Changing a nanobody against a bacterial glycosyltransferase 2-like domain-containing protein

The target, a glycosyltransferase 2-like domain-containing protein: MSNVKISVVIPIYKVERYVAKTIESVQHQDFDSYEIILVDDGSPDNSGKICDQYAASDSRIKVIHKENGGVMSARFAGVDAAEGKYIAFLDGDDRMPPTALSNFYKAMKEKRS

The starting nanobody binder, numbered sequentially along its chain: DVQLVESGGGSVQAGGSLRLSCAASGRTDSIDSFAWFRQAPGKEREFVVAIDRRGGPPSYADSVKGRFTISVDNAKDTVYLQMNSLKPEDTAVYYCAALYAYPSSVFFYVYWGLGTQVTVSS

The predicted pose of the binder on its target:
Amino acid sequence: MSNVKISVVIPIYKVERYVAKTIESVQHQDFDSYEIILVDDGSPDNSGKICDQYAASDSRIKVIHKENGGVMSARFAGVDAAEGKYIAFLDGDDRMPPTALSNFYKAMKEKRS
Amino acid sequence: DVQLVESGGGSVQAGGSLRLSCAASGRTDSIDSFAWFRQAPGKEREFVVAIDRRGGPPSYADSVKGRFTISVDNAKDTVYLQMNSLKPEDTAVYYCAALYAYPSSVFFYVYWGLGTQVTVSS
């Protein structure tokens, strides 16, 4: 369906103060062939609503809302929905360095050559 | 590269038990975690259970808690799913998945097995 190379899976639970910056760090990557999968693990705060707001304005973003099951269940929900060849996990209160996706992808192409 | 081969599927009466195995081969040292998924006819694939191979409590779907148990034999690179008190609703193809971790620890590749059929008759 798409040329997505990397799916960035972000488990979301009680991160309303951080999640916008987390999402934006991926939106600002110097790499184009990715999707963002936000997995709202039954967060009781505004985290899920913030995720929906970002998805409404960026077609690369998917949001999964699920009952709380812990970070591993949230990660695997994201993995199951992923269309990318590779998975990157990013915690909902962390930031991805601007070149992380491009550096990884370059390294994978060099290994193959 | 990693290959995953499931086995142990079959037919059983409701209330019965089956034990699934998923043997990983190839470059298995970098496998971070294992999961079982299942897909019933006409339904979307659903999460069953996951476990970090280094330890910690497994994460079970609510529909199988108390009935299914996952375990890992790290010496054999094999993950098991013990399924007890089986119900007709558990009928599905069961897939093993493994997260292969690349250097730098945040990037992964997902390997999937081909699946094994479990049929539970009432």

Every structure and outcome here is a computed prediction, with no experimental measurement behind it.

1. We begin with Y102T, F108W and Y109D. For this variant, predicted binding is far worse than for the starting design, our template. In the template's CDR3 loop, Tyr102 rests against target Tyr86, Phe104 and Met108, Phe108 against target Phe89, and Tyr109 against target Lys85 and Tyr86. The variant cannot be placed reliably, so we can only suspect that this aromatic packing suffers.

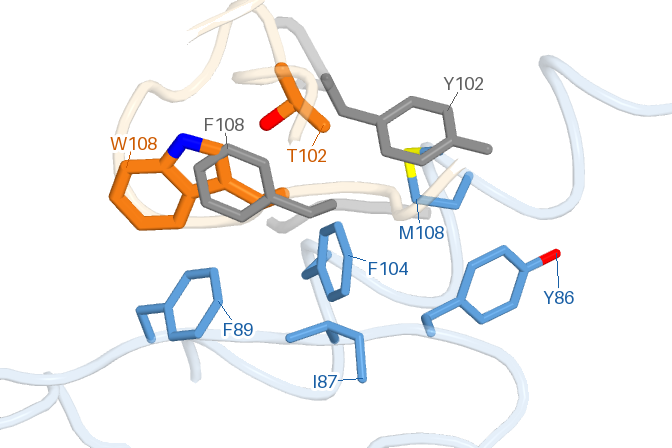
Y102T and F108W by target Tyr86, Phe89, Phe104 and Met108, with old side chains gray, new ones orange and target residues blue. Dashes in these pictures mark polar contacts in a single prediction; the discussion ignores those that don't recur across predictions.

2. Next come D52Y, Y102L and P103L. Computed against the template, the outcome is positive for binding. Binder Tyr52 lies against target Met72, which aspartate only grazes. Binder Leu102 keeps the tyrosine's partners, while Leu103 reaches target Phe104 and Met108, where proline makes no lasting contact. Although binder Phe107 loses target Ile6, covering more nonpolar surface plausibly explains the gain. All three changes enter the template.

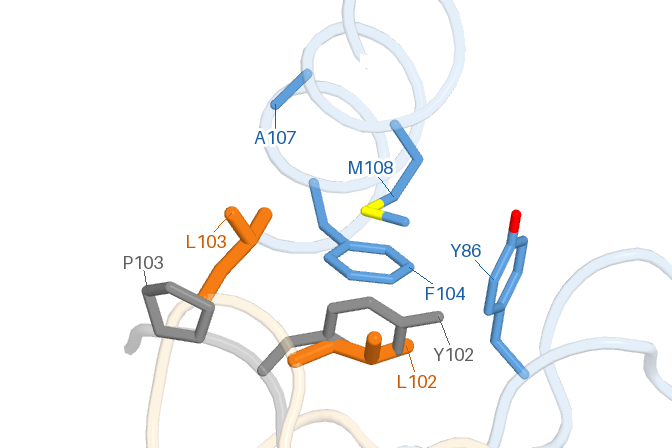
Y102L and P103L beside target Tyr86, Phe104 and Met108.

3. Once A35Y, L99H and F108T are in the sequence, affinity is expected to be far lower. In the template, Ala35 and Leu99 meet target Phe76, and Leu99 and Phe108 meet target Phe89. Crowding or added polarity around these rings could be responsible, but we have no dependable structure to check. The template stays.

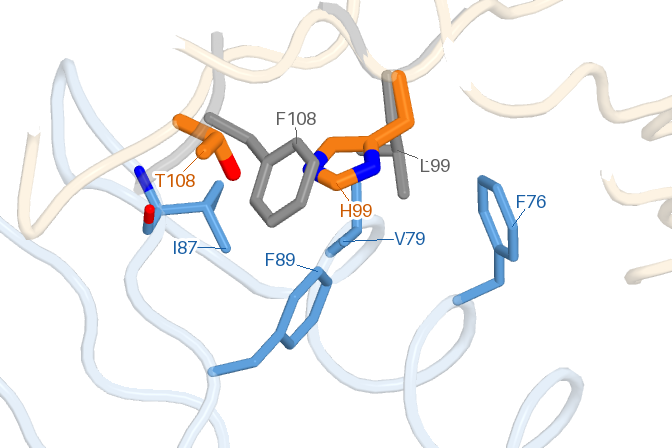
F108T and L99H, overlaid on the template's pose, with target Phe76, Val79, Ile87 and Phe89.

4. The trial of I51V, F108M and Y109W flags a large predicted affinity loss. Yet binder Met108 keeps the backbone hydrogen bond to target Ile87 and the contact with target Phe89. Binder Trp109 still meets target Lys85 and Tyr86, and binder position 51 remains peripheral. The contacts don't explain this result, and we keep the template.

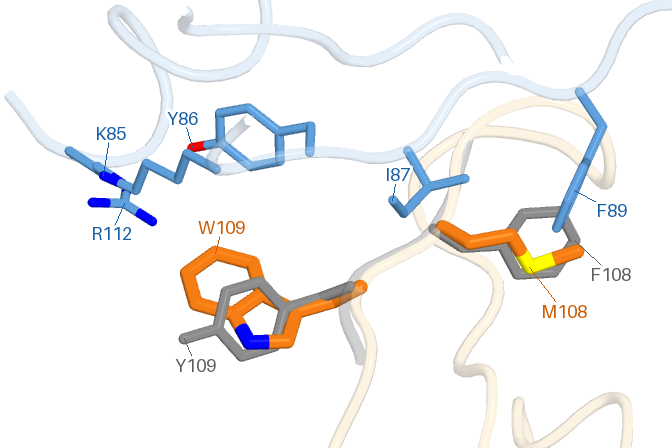
F108M and Y109W near target Lys85, Tyr86, Ile87 and Phe89.

5. The binder bearing A50L, F107Y and Y109H is predicted to fall far short of the template. Its Leu50 keeps alanine's partners, target Met72 and Phe76. Its Tyr107 gives up target Leu101 and hydrogen-bonds to the backbone of target Ala100, while its His109 loses target Tyr86 and only brushes Lys85. Perhaps the new bond cannot repay the lost packing. Nothing carries forward.

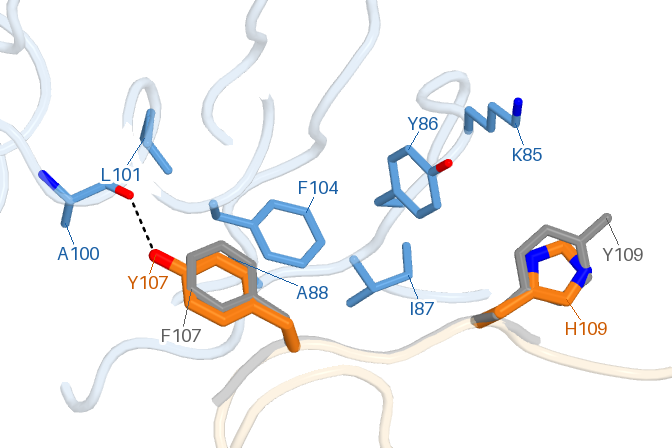
F107Y and Y109H with target Lys85, Tyr86, Ala100 and Leu101.

6. For the variant with F34L, A35F and A50P, the modelled interface binds far worse. Binder Phe35 touches target Phe76, as alanine does, but binder positions 50 and 99 both lose that ring, and position 34 loses its faint contact. Possibly the bulky phenylalanine displaces its neighbours, though proline may also strain the backbone. The template stands.

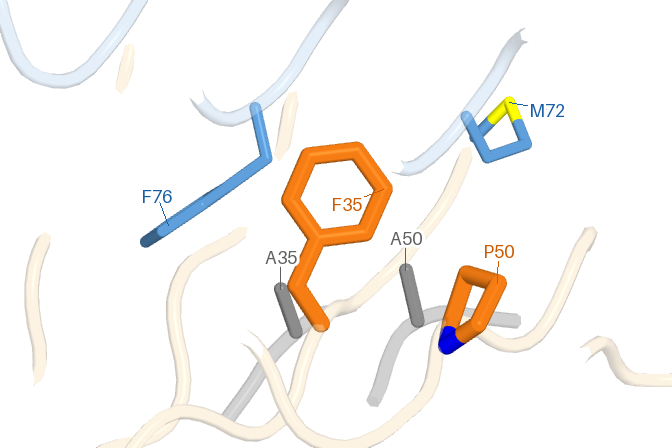
A50P and A35F beside target Met72 and Phe76.

7. Now we compare F34I, L99Y and Y109F with the template, and the computed outcome is strongly negative for binding. Binder Leu99 normally sits against target Phe76 and Phe89, where tyrosine may be too large. With no trustworthy placement of the variant, that remains a guess, and we drop these changes.

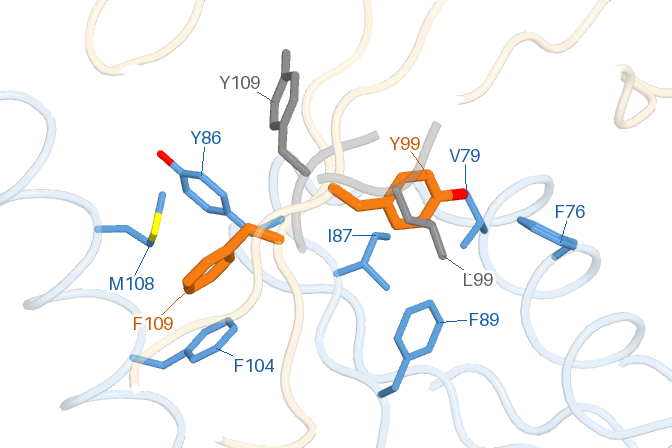
Y109F and L99Y with target Phe76, Val79, Tyr86 and Phe89.

8. With L102Y, F107L and F108Y in the sequence, expected affinity is about unchanged. Binder Tyr102 loses target Phe104, and binder Leu107 trades target Leu101 for Ile6, Tyr86 and Met108. Binder Tyr108 keeps phenylalanine's contacts. Nearby, binder Val106 gains packing against target Phe104 but loses its backbone bond to target Phe89. Gains and losses seem to cancel, and the template remains.

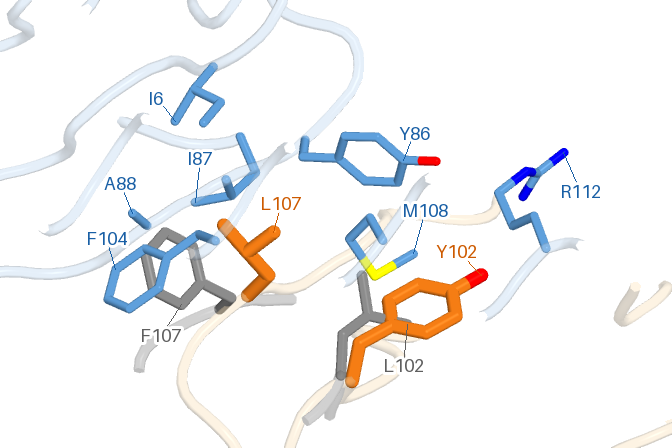
F107L and L102Y among target Ile6, Tyr86, Phe104 and Met108.

9. The trial of P58A, Y100E and Y109E flags a predicted affinity gain. At binder position 109, packing against target Lys85 and Tyr86 gives way to salt bridges with target Lys85 and Arg112. Binder Glu100 only skims Arg112, and binder Ala58 makes no lasting contact. Binder Trp112 also gains target Asp80, though binder Arg27 now nears the like-charged target Arg112. Charge pairing is a likely explanation, but no change is tested alone. All three join the template.

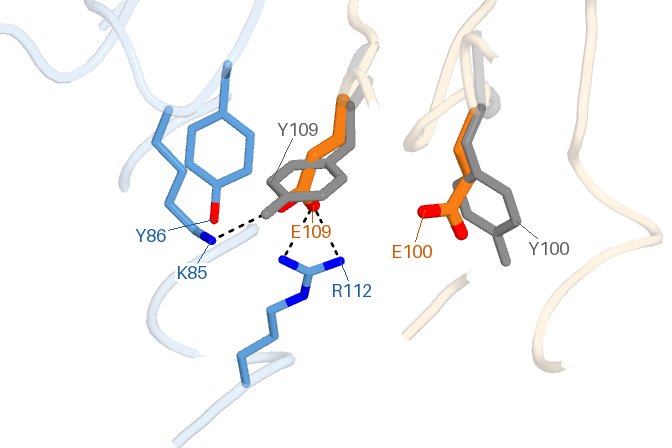
Y109E and Y100E near target Lys85, Tyr86 and Arg112.

10. The binder bearing L99P, E109D and Y111W is predicted to underperform the template by a wide margin. Its Pro99 holds target Phe76 but loses Val79 and Phe89. Its Asp109 keeps the charge but loses the salt bridges, presumably because aspartate is one carbon shorter. Binder position 111 stays off the target. We keep the template.

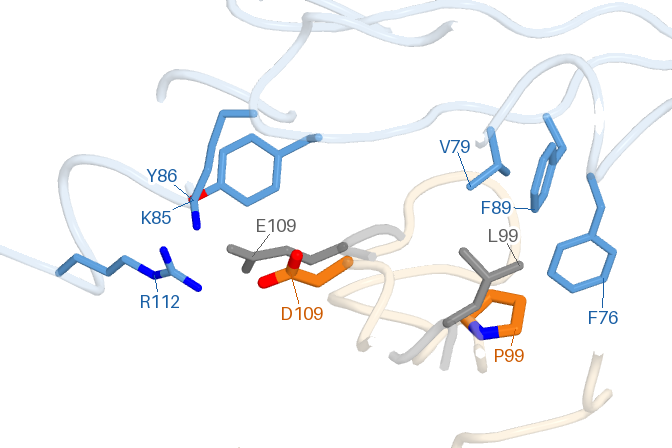
L99P and E109D with target Phe76, Val79, Lys85, Phe89 and Arg112.

11. For the variant with P57G, A101I and V106T, the modelled interface binds much as before. Binder Gly57 scarcely reaches target Met72, and binder position 101 makes no consistent contact either way. Binder Thr106 preserves the hydrogen bond to target Phe89, which uses only backbone atoms. These side chains seem to contribute little, and the template is unchanged.

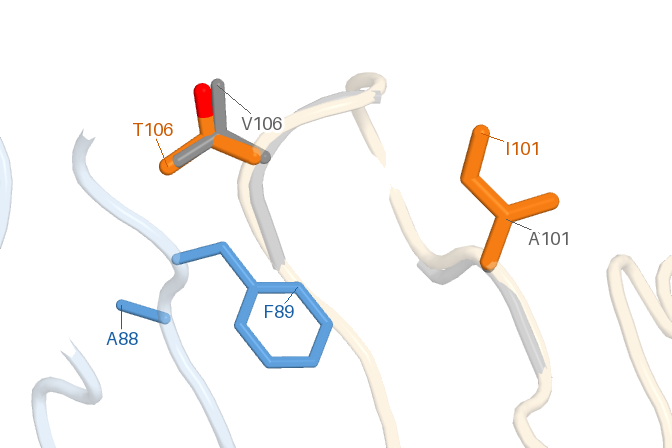
V106T and A101I with target Ala88 and Phe89.

12. Computing F34Y, F108Y and E109P against the template gives a strongly negative outcome for binding. Both new tyrosines keep the old contacts. Binder Pro109, however, loses the salt bridges, and binder Leu102 slips off target Tyr86 and Phe104. Proline removes the charge and may also reshape the loop, which could account for both losses. None of this is kept.

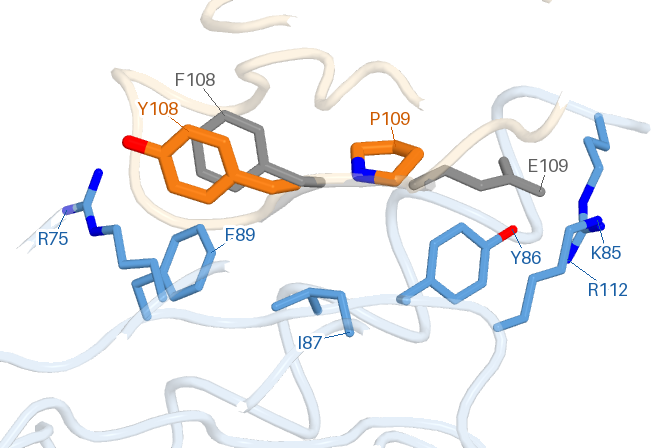
F108Y and E109P beside target Lys85, Ile87, Phe89 and Arg112.

13. Once A35S, Y52F and L102M are in place, predicted affinity is much lower. Binder Ser35 still touches target Phe76, binder Phe52 still touches target Met72, and binder Met102 adds target Met108 to leucine's partners. The contacts offer no clear cause, and the template holds.

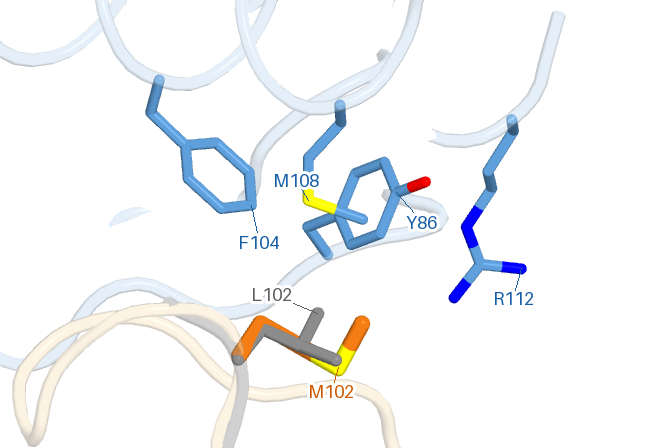
L102M with target Tyr86, Phe104 and Met108.

14. For Y52F, V106Y and V110M, the prediction flags a large affinity loss. Binder Tyr106 keeps its backbone bond. Binder Met110 extends from target Val79 to Phe76, while binder Leu99 loses Val79, suggesting competition for space. Y52F recurs from the previous trial, so the hydroxyl might matter, but neither trial isolates it. We stay with the template.

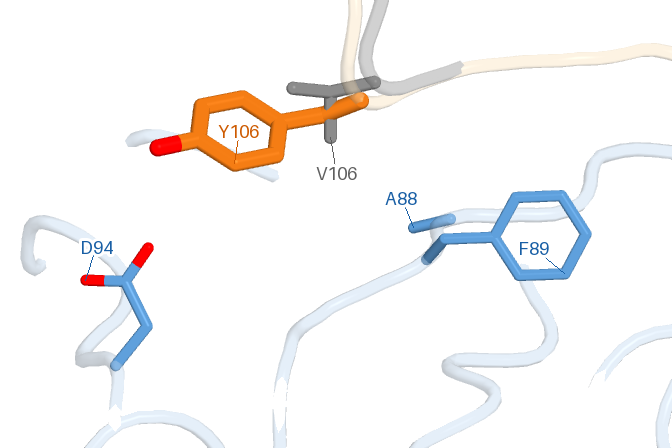
V106Y near target Ala88, Phe89 and Asp94.

15. The binder bearing A50T, L102N and V110P is predicted to perform far below the template. Its Thr50 keeps alanine's partners. Its Asn102 loses target Tyr86, gains Met108 and hydrogen-bonds to Arg112, while its Pro110 shifts from target Val79 to Ile87. An amide may suit this nonpolar patch poorly, or proline may distort the loop. The template is retained.

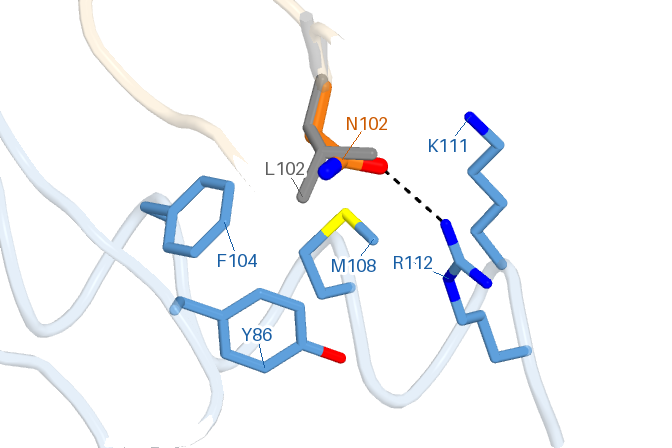
L102N among target Tyr86, Phe104, Met108 and Arg112.

16. For the variant with A50M, S59Y and L99F, computed binding is far worse than the template's. Binder Met50 keeps alanine's partners and binder Tyr59 settles against target Met72, but binder Tyr52 loses that residue. Binder Phe99 loses target Val79's neighbour at the interface, Phe89, and binder Ala35 loses target Phe76. The larger side chains probably crowd out existing contacts, and we discard them.

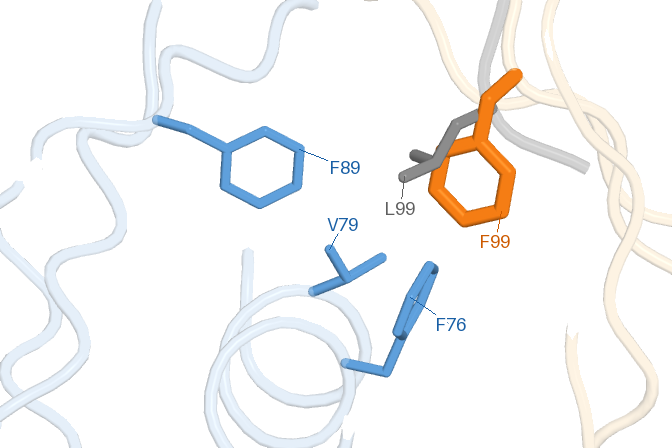
L99F beside target Phe76, Val79 and Phe89.

The best design overall comes from trial 9. It carries D52Y, P58A, Y100E, Y102L, P103L and Y109E, and is predicted to bind far better than the start.

Its sequence: DVQLVESGGGSVQAGGSLRLSCAASGRTDSIDSFAWFRQAPGKEREFVVAIYRRGGPASYADSVKGRFTISVDNAKDTVYLQMNSLKPEDTAVYYCAALEALLSSVFFEVYWGLGTQVTVSS

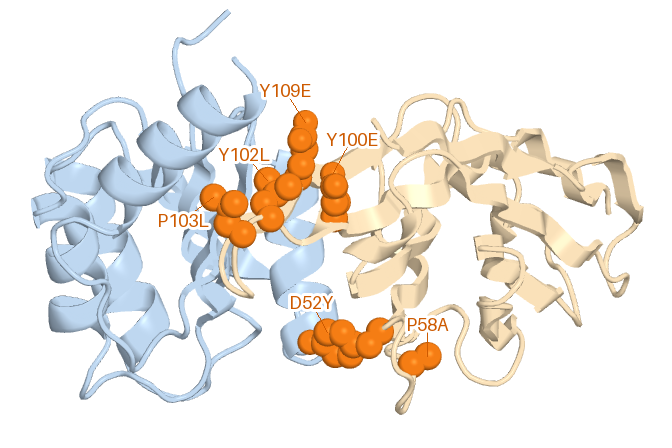
The final complex, with the target pale blue, the binder pale orange and side chains that differ from the start as orange spheres.

So what does this target want? The predictions favor close nonpolar packing around target Phe76, supplied by the binder's small Ala35 and Ala50, its framework Phe37 and Phe47, and its Leu99. They favor binder Tyr52 against target Met72, binder Val110 against target Val79, and hydrophobic side chains at binder positions 102, 103 and 107 around target Phe104. Among polar contacts, the favored design hydrogen-bonds the backbones of binder Val106 and Phe108 to those of target Phe89 and Ile87. It pairs binder Arg45 with target Asp80, and binder Glu109 with target Lys85 and Arg112.

The predictions disfavor bulk at binder positions 35 and 50, replacing Leu99, shortening Glu109, and proline at 50, 99, 109 or 110. Because every trial combines changes, each of these preferences remains an inference.